# Reviewing a minibinder for a Chlamydiota nucleotide hydrolase

The target is the asymmetrical bis(5'-nucleosyl)-tetraphosphatase from Chlamydiota. Its site spans a strand bearing Tyr, Phe and Met side chains, a neighboring patch of His and Tyr rings, and the basic N-terminal segment.

Target sequence: MRHIKDPKLRQDESFGVIPFSKARGKWEVFLIQHNRSGYWGFPKGHAEADETPQEAAFRELKEETNLELIQLIKKDPMMEQYTFMMDGERVYKRVFYFIAEVGGEVKLQTEEIHDGKWIPLPEATVQVTHQEGKSLLAQAKKMLPKC

Starting binder, a helical protein of 94 residues: SFQEKLDEILERVGLELEKEEGGSPEELRKAFEEMLEEIKDLELTPQELADYHVEAFQEVAEKFGLKGDDMEDTIRMFEKLYDEEVQKLEEANQ

Predicted starting complex, target first:
């Protein structure tokens, strides 16, 4: 095993959306479950060349779920950060999530997304797998306007 | 316990890979254990040993088709499990 004592350091960034809707009368959030792992979180991915963070986030939302922006809940994205070892490197990962009301018909990209569902806010934090995502959701839902 | 949590992770990943790639939880576990055998005689700190376990898991899981966000999510859970175990070992050595 290479790099056990002195791993290379790598920065990595992804951009995504915490997608809310009030179409059914109360706020809900759309969560996805990636294939194979069973982990629940928010749509996200890497930027393509020359994309802004917002362009990347909403392209990934559209590709993975077919959902589209109705309005941003706040101007600036929220961030989660974590680290892990991959390919012999210590990866410092940042994910920037735009907090948005979204709409449209859900059509999951089944090659990458195993499942997706709208979850009412009282139940949503429990459903998110990683603690960093739970913390972001808890903060984001406080920013939602009243129905 | 640590071993029960590790077995649960390996079982979950192995079952998911079995549906798609034709591997099995037993094959995944066996391959993982074989890679751990390579370091049994090395003198590693608890953290170095944990890092090796995570890297070994990645190498084996990639051969069975785990990739992308699934790999990242699984590695994060493995590291959390091993971080807890390393903390316990360091406290016991005080």

All structures and outcomes here are computed, not measured, and real binding may differ.

Each trial modifies the baseline, the best design so far, and its replacements are dropped unless stated otherwise. Spelled-out residues belong to the binder, and three-letter names to the target unless marked as the binder's.

## The strand and the N-terminal segment

Trial 1 changes tyrosine 52, which rests on the target's Ile4, to phenylalanine, and isoleucine 75, against Phe84 and Met86, to valine. Predicted affinity is about the same. The binder shifts, phenylalanine 52 has no stable partner and valine 75 keeps only Met86, though new contacts around Ser37 and Tyr39 may compensate.

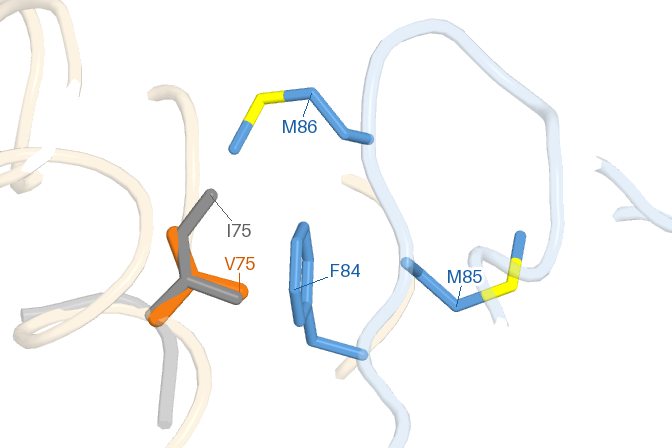
Isoleucine 75 (gray, old) to valine (orange, new), with target Phe84, Met85 and Met86 in blue. Here and below, any dashes link polar atoms that lie close in one sampled model; the text goes by what most predictions agree on, which may be fewer bonds.

Trial 2 changes aspartate 69, beside His34, to glutamine, and isoleucine 75, on Phe84 and Met86, to tyrosine. The pair is strongly disfavored by the calculation, and no reliable binding arrangement emerges. A ring may be too bulky against the strand, but either replacement could be responsible.

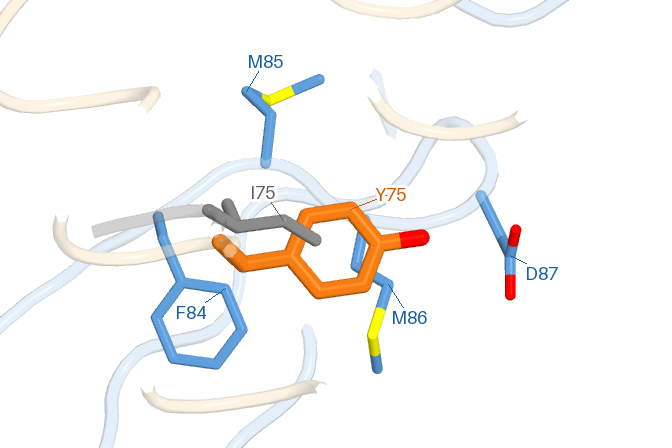
Isoleucine 75 to tyrosine, with target Phe84 through Asp87.

Trial 3 changes glutamate 21, salt-bridged to Arg36, to valine, and glutamate 55, which grazes Arg2, Ile4, Met85 and Gly88, to isoleucine. The design is predicted to bind more tightly and becomes the baseline. Valine 21 makes no lasting contact and isoleucine 55 only light ones, but binder Asp51 and Val54 now meet Met85. A nonpolar neighbor may help them settle there, although neither replacement is tested alone.

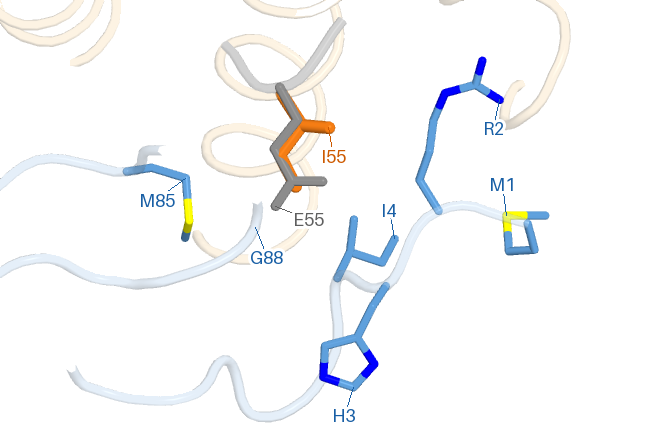
Glutamate 55 to isoleucine, with target Met1 through Ile4, Met85 and Gly88.

Trial 4 changes leucine 44, against Ile4, to histidine, and valine 54, against Met85, to arginine. Predicted affinity is much lower. Arginine still reaches Met85, but histidine leaves Ile4, and binder Glu48 loses its salt bridge to Lys5. Both positions face hydrophobic partners, which probably suit polar side chains poorly.

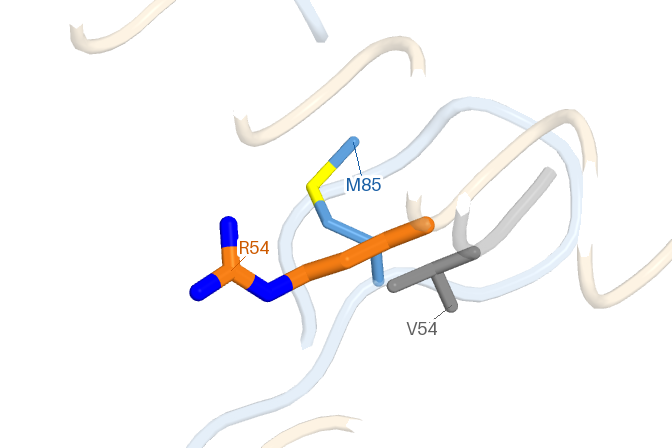
Valine 54 to arginine, with target Met85.

## The aromatic center and its charged rim

Trial 5 changes leucine 17, which has no regular target contact, to glutamate, and arginine 76 to lysine. The arginine lies against Tyr82, Phe84 and His130, hydrogen-bonds to Tyr82 and pairs with Glu132. These replacements are predicted to diminish binding. Lysine retains only the packing against Tyr82 and His130, suggesting that charge alone cannot substitute for arginine's broad guanidinium group.

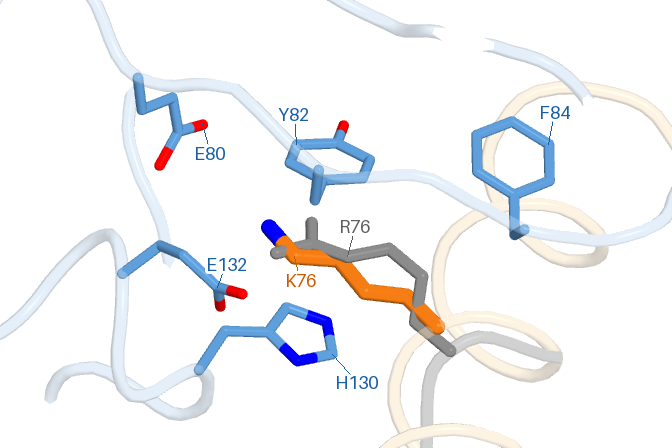
Arginine 76 to lysine, with target Tyr82, Phe84, His130 and Glu132.

Trial 6 changes glutamate 16, touching Arg36, to lysine, and glutamate 38, salt-bridged to Arg2, to lysine. The design is predicted to bind far more weakly. Lysine 16 touches Arg36 and Ser37, but the Arg2 bridge disappears, along with contacts elsewhere to Met1 and Ile4. Placing positive charges near target arginines is a likely cost.

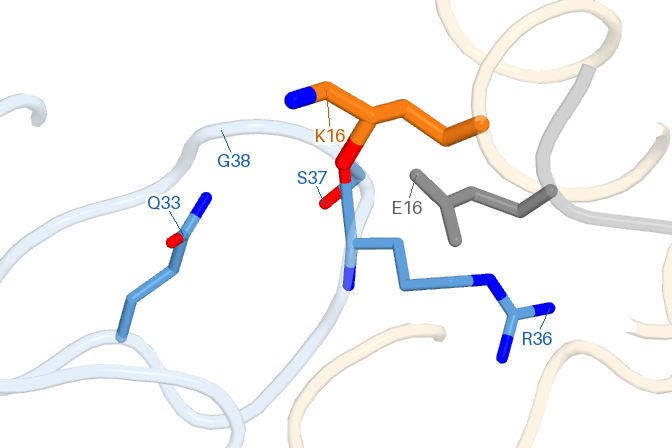
Glutamate 16 to lysine, with target Arg36, Ser37 and Gly38.

Trial 7 again changes glutamate 16, on Arg36, to lysine, now with glutamate 72 to aspartate. Glutamate 72 contacts Phe84, pairs with Lys93 and hydrogen-bonds to Tyr82, close to the like-charged Asp12. The calculation strongly disfavors this combination. The binder shifts, and lysine 16 merely brushes Glu111 and Glu112. Aspartate keeps everything except the Tyr82 bond, perhaps being too short, though the lysine may also contribute to the decline.

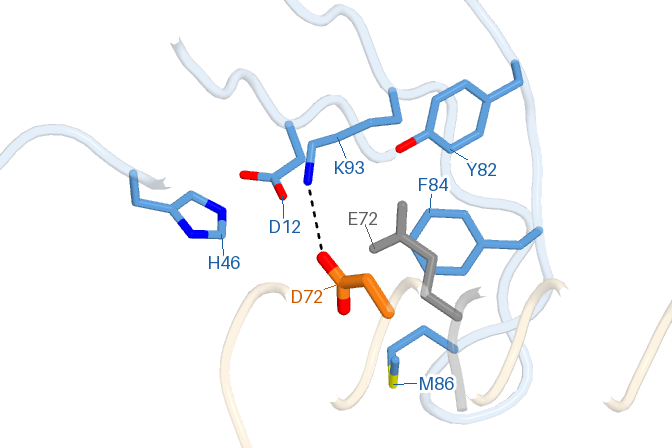
Glutamate 72 to aspartate, with target Asp12, Tyr82, Phe84 and Lys93.

Trial 8 changes threonine 74, on Tyr39, to methionine, and arginine 76, spanning Tyr82, Phe84, His130 and Glu132, to serine. Predicted affinity is sharply lower. Methionine holds Tyr39, while serine touches only Tyr82. Together with trial 5, this points to the arginine's network as important.

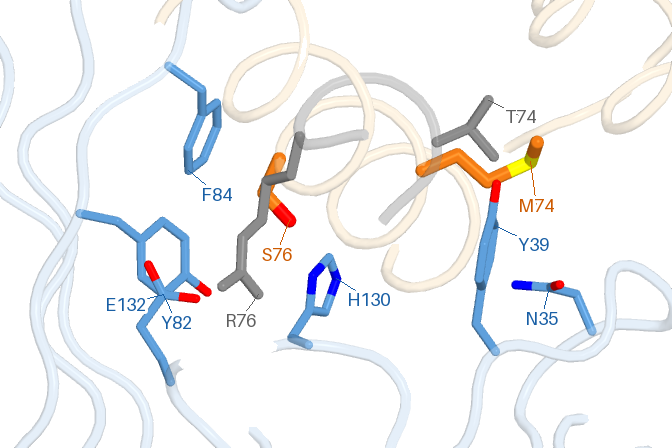
Arginine 76 to serine and threonine 74 to methionine, with target Tyr39, Tyr82, Phe84, His130 and Glu132.

Trial 9 changes methionine 35, against Arg2, to tyrosine, and aspartate 69, hydrogen-bonded to His34, to asparagine. Predicted binding is essentially unchanged. Tyrosine lets go of Arg2, while asparagine preserves the bond and packing with His34, so that contact apparently needs no charge.

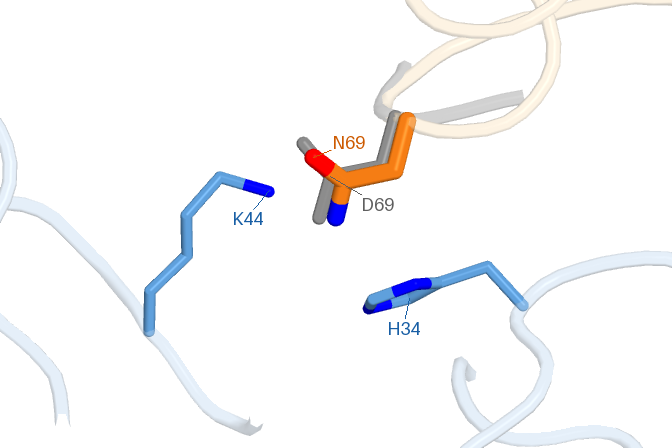
Aspartate 69 to asparagine, with target His34 and Lys44.

Trial 10 changes aspartate 51, which touches Met85 and pairs with Arg90, to glutamine, and glutamine 58, hydrogen-bonded to the backbone and side chain of Asp87, to arginine. The pair is predicted to diminish binding greatly, and the binder cannot be placed with confidence. Neutralizing Arg90's partner or crowding Asp87 could explain this.

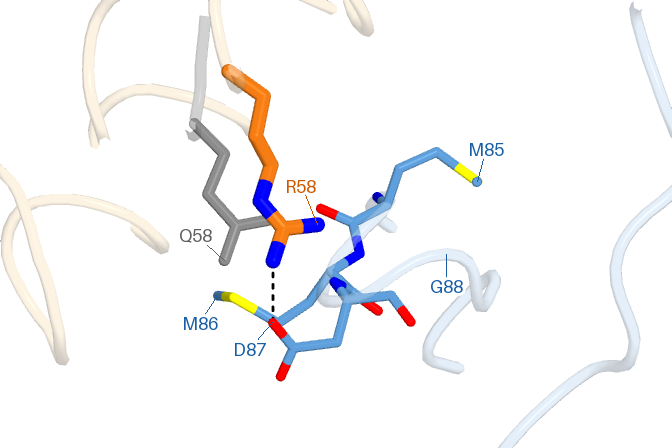
Glutamine 58 to arginine, with target Met85 through Gly88.

## The His130 patch and the Asp87 loop

Trial 11 changes glutamate 20, salt-bridged to Arg36, to lysine, and aspartate 73, which touches Tyr39 and hydrogen-bonds to His130, to leucine. This is predicted to boost binding, and both replacements join the baseline. Lysine moves to Ser37. Leucine nestles among His34, Tyr39 and His130, bonding to His130 through its own backbone, and binder Met77 also reaches His130. These rings plausibly prefer a hydrocarbon to a carboxylate, which is costly to strip of water.

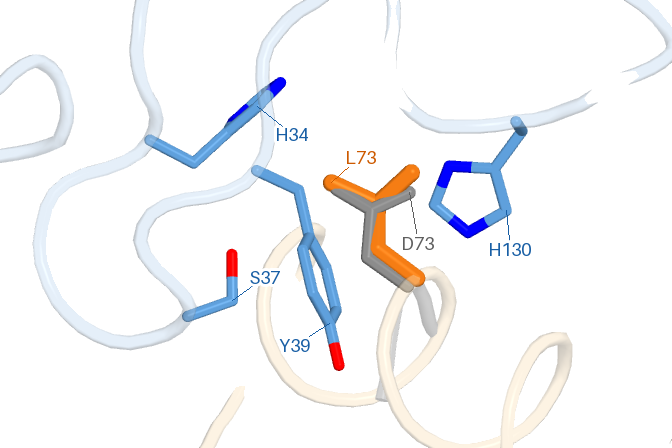
Aspartate 73 to leucine, with target His34, Ser37, Tyr39 and His130.

Trial 12 changes phenylalanine 2, without a consistent target partner, to tyrosine, and glutamine 58, against Met86 and bonded to Asp87, to histidine. Predicted affinity is lower. Histidine keeps the packing and the bond to Asp87's backbone but misses the bond to its side chain. Glutamine's flexible amide seems better shaped to make both.

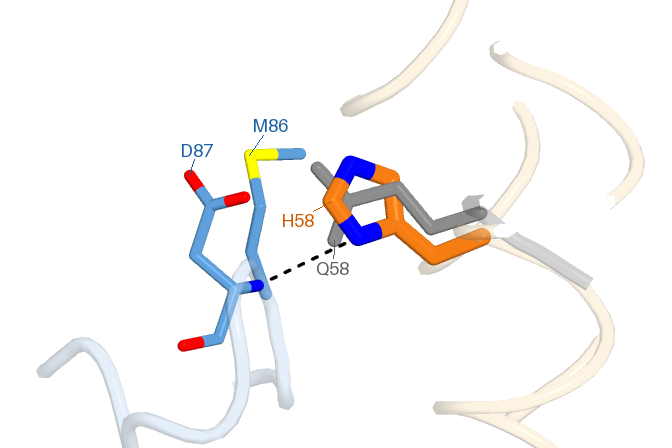
Glutamine 58 to histidine, with target Met86 and Asp87.

Trial 13 changes valine 21, which now touches Arg36, to glycine, and leucine 73, amid His34, Tyr39 and His130, to aspartate. The design is predicted to bind more weakly. Glycine loses Arg36, and aspartate keeps Tyr39 and His130 but not His34. This fits a preference for leucine, although glycine may also loosen its helix.

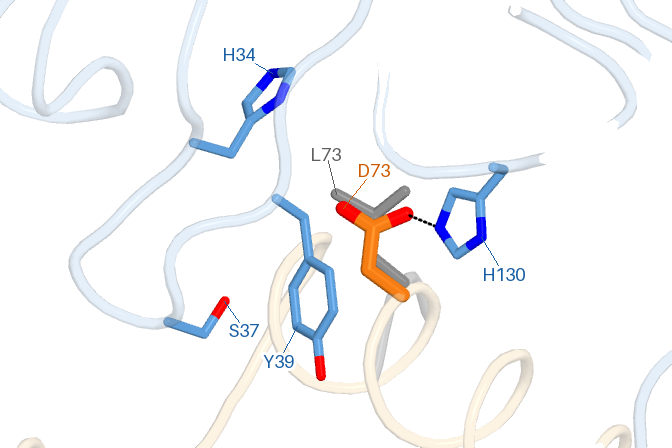
Leucine 73 to aspartate, with target His34, Ser37, Tyr39 and His130.

## The binder's loops and fourth helix

Trial 14 changes leucine 44, on Ile4, to aspartate, and lysine 80, which skims Gln131, to serine. The result is heavily disfavored by the calculation. Serine has no stable contact, and aspartate trades Ile4 for a salt bridge to Lys5, while binder Glu38 and Glu43 lose their links to Arg2 and Lys5, respectively. As in trial 4, hydrophobic contact here appears to secure the target's N-terminal segment.

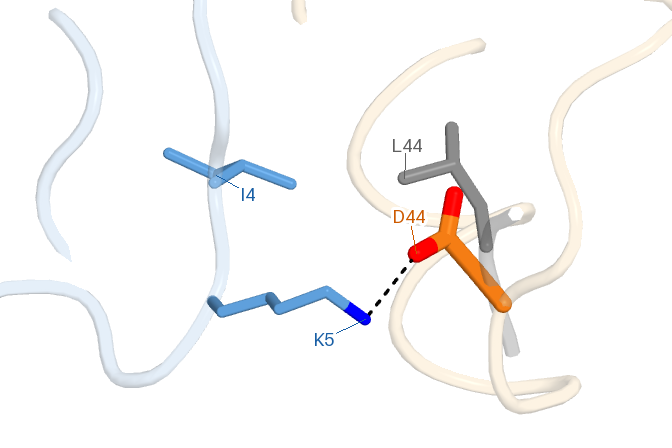
Leucine 44 to aspartate, with target Ile4 and Lys5.

Trial 15 changes glutamate 72, which engages Tyr82, Phe84 and Lys93, to methionine, and isoleucine 75, on Met86, to tyrosine. Predicted affinity is far lower, with no dependable placement of the binder. Tyrosine 75 is shared with trial 2, making its bulk a suspect, but methionine also cannot form the Lys93 salt bridge.

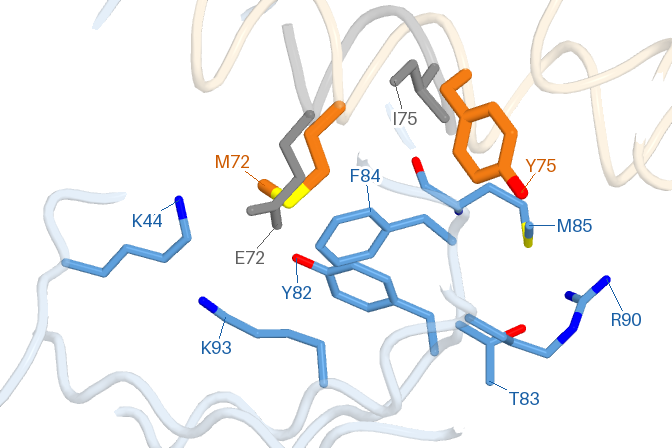
Glutamate 72 to methionine and isoleucine 75 to tyrosine, with target Tyr82 through Met85, Arg90 and Lys93.

Trial 16 changes glycine 65, whose backbone hydrogen-bonds to Arg36, to aspartate, and methionine 77, against Tyr39, Thr129 and His130, to leucine. The calculation disfavors the pair. Aspartate only grazes Arg36, and leucine keeps just Tyr39. The loop may need glycine's flexibility, and leucine may lack methionine's reach.

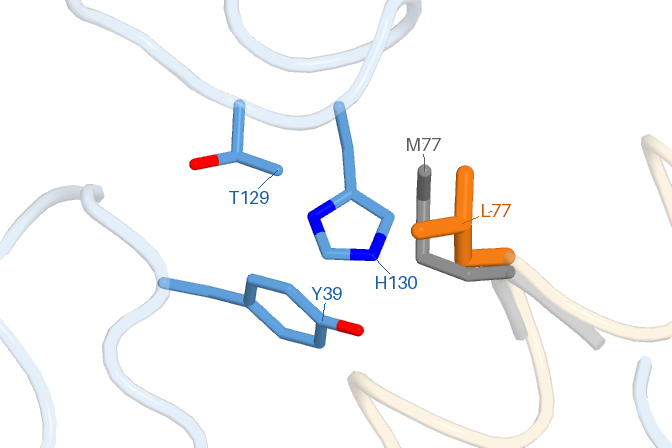
Methionine 77 to leucine, with target Tyr39, Thr129 and His130.

## The whole interface

The best design comes from trial 11 and is predicted to bind far more tightly than the start, with a confidently modelled interface. It carries glutamate 20 to lysine, glutamate 21 to valine, glutamate 55 to isoleucine and aspartate 73 to leucine.

Final sequence: SFQEKLDEILERVGLELEKKVGGSPEELRKAFEEMLEEIKDLELTPQELADYHVIAFQEVAEKFGLKGDDMELTIRMFEKLYDEEVQKLEEANQ

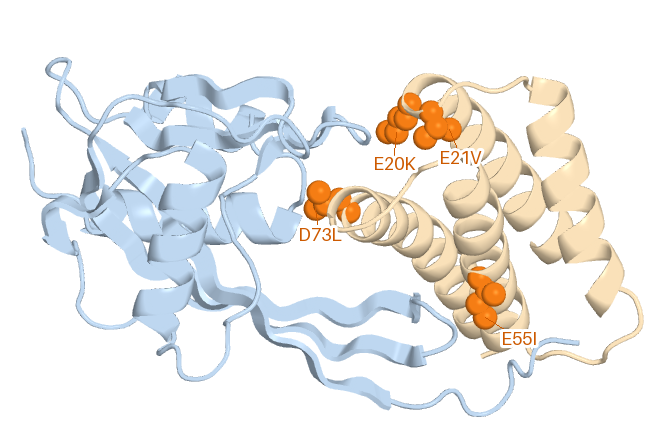
The final complex, with the target pale blue, the binder pale orange and side chains that differ from the start as orange spheres.

Because the replacements come in pairs, preferences at single positions are inferences. On the binder's fourth helix, the predictions favor nonpolar leucine 73 and methionine 77 against Tyr39 and His130, a long acid at 72 for Tyr82 and Lys93, arginine 76 between the rings and Glu132, and a modest aliphatic side chain at 75. Around that center, they favor glutamine 58 for Asp87, hydrophobic residues at 44, 54 and 55 near Ile4 and Met85, and acids at 38 and 51 for Arg2 and Arg90.

The predictions argue against tyrosine at 75, polar residues at 44, lysine at 16 or 38, shorter side chains at 72, 76 or 77, and aspartate in place of glycine 65. Salt bridges to Arg36 appear dispensable, since both favored trials give one up while gaining nonpolar contact elsewhere.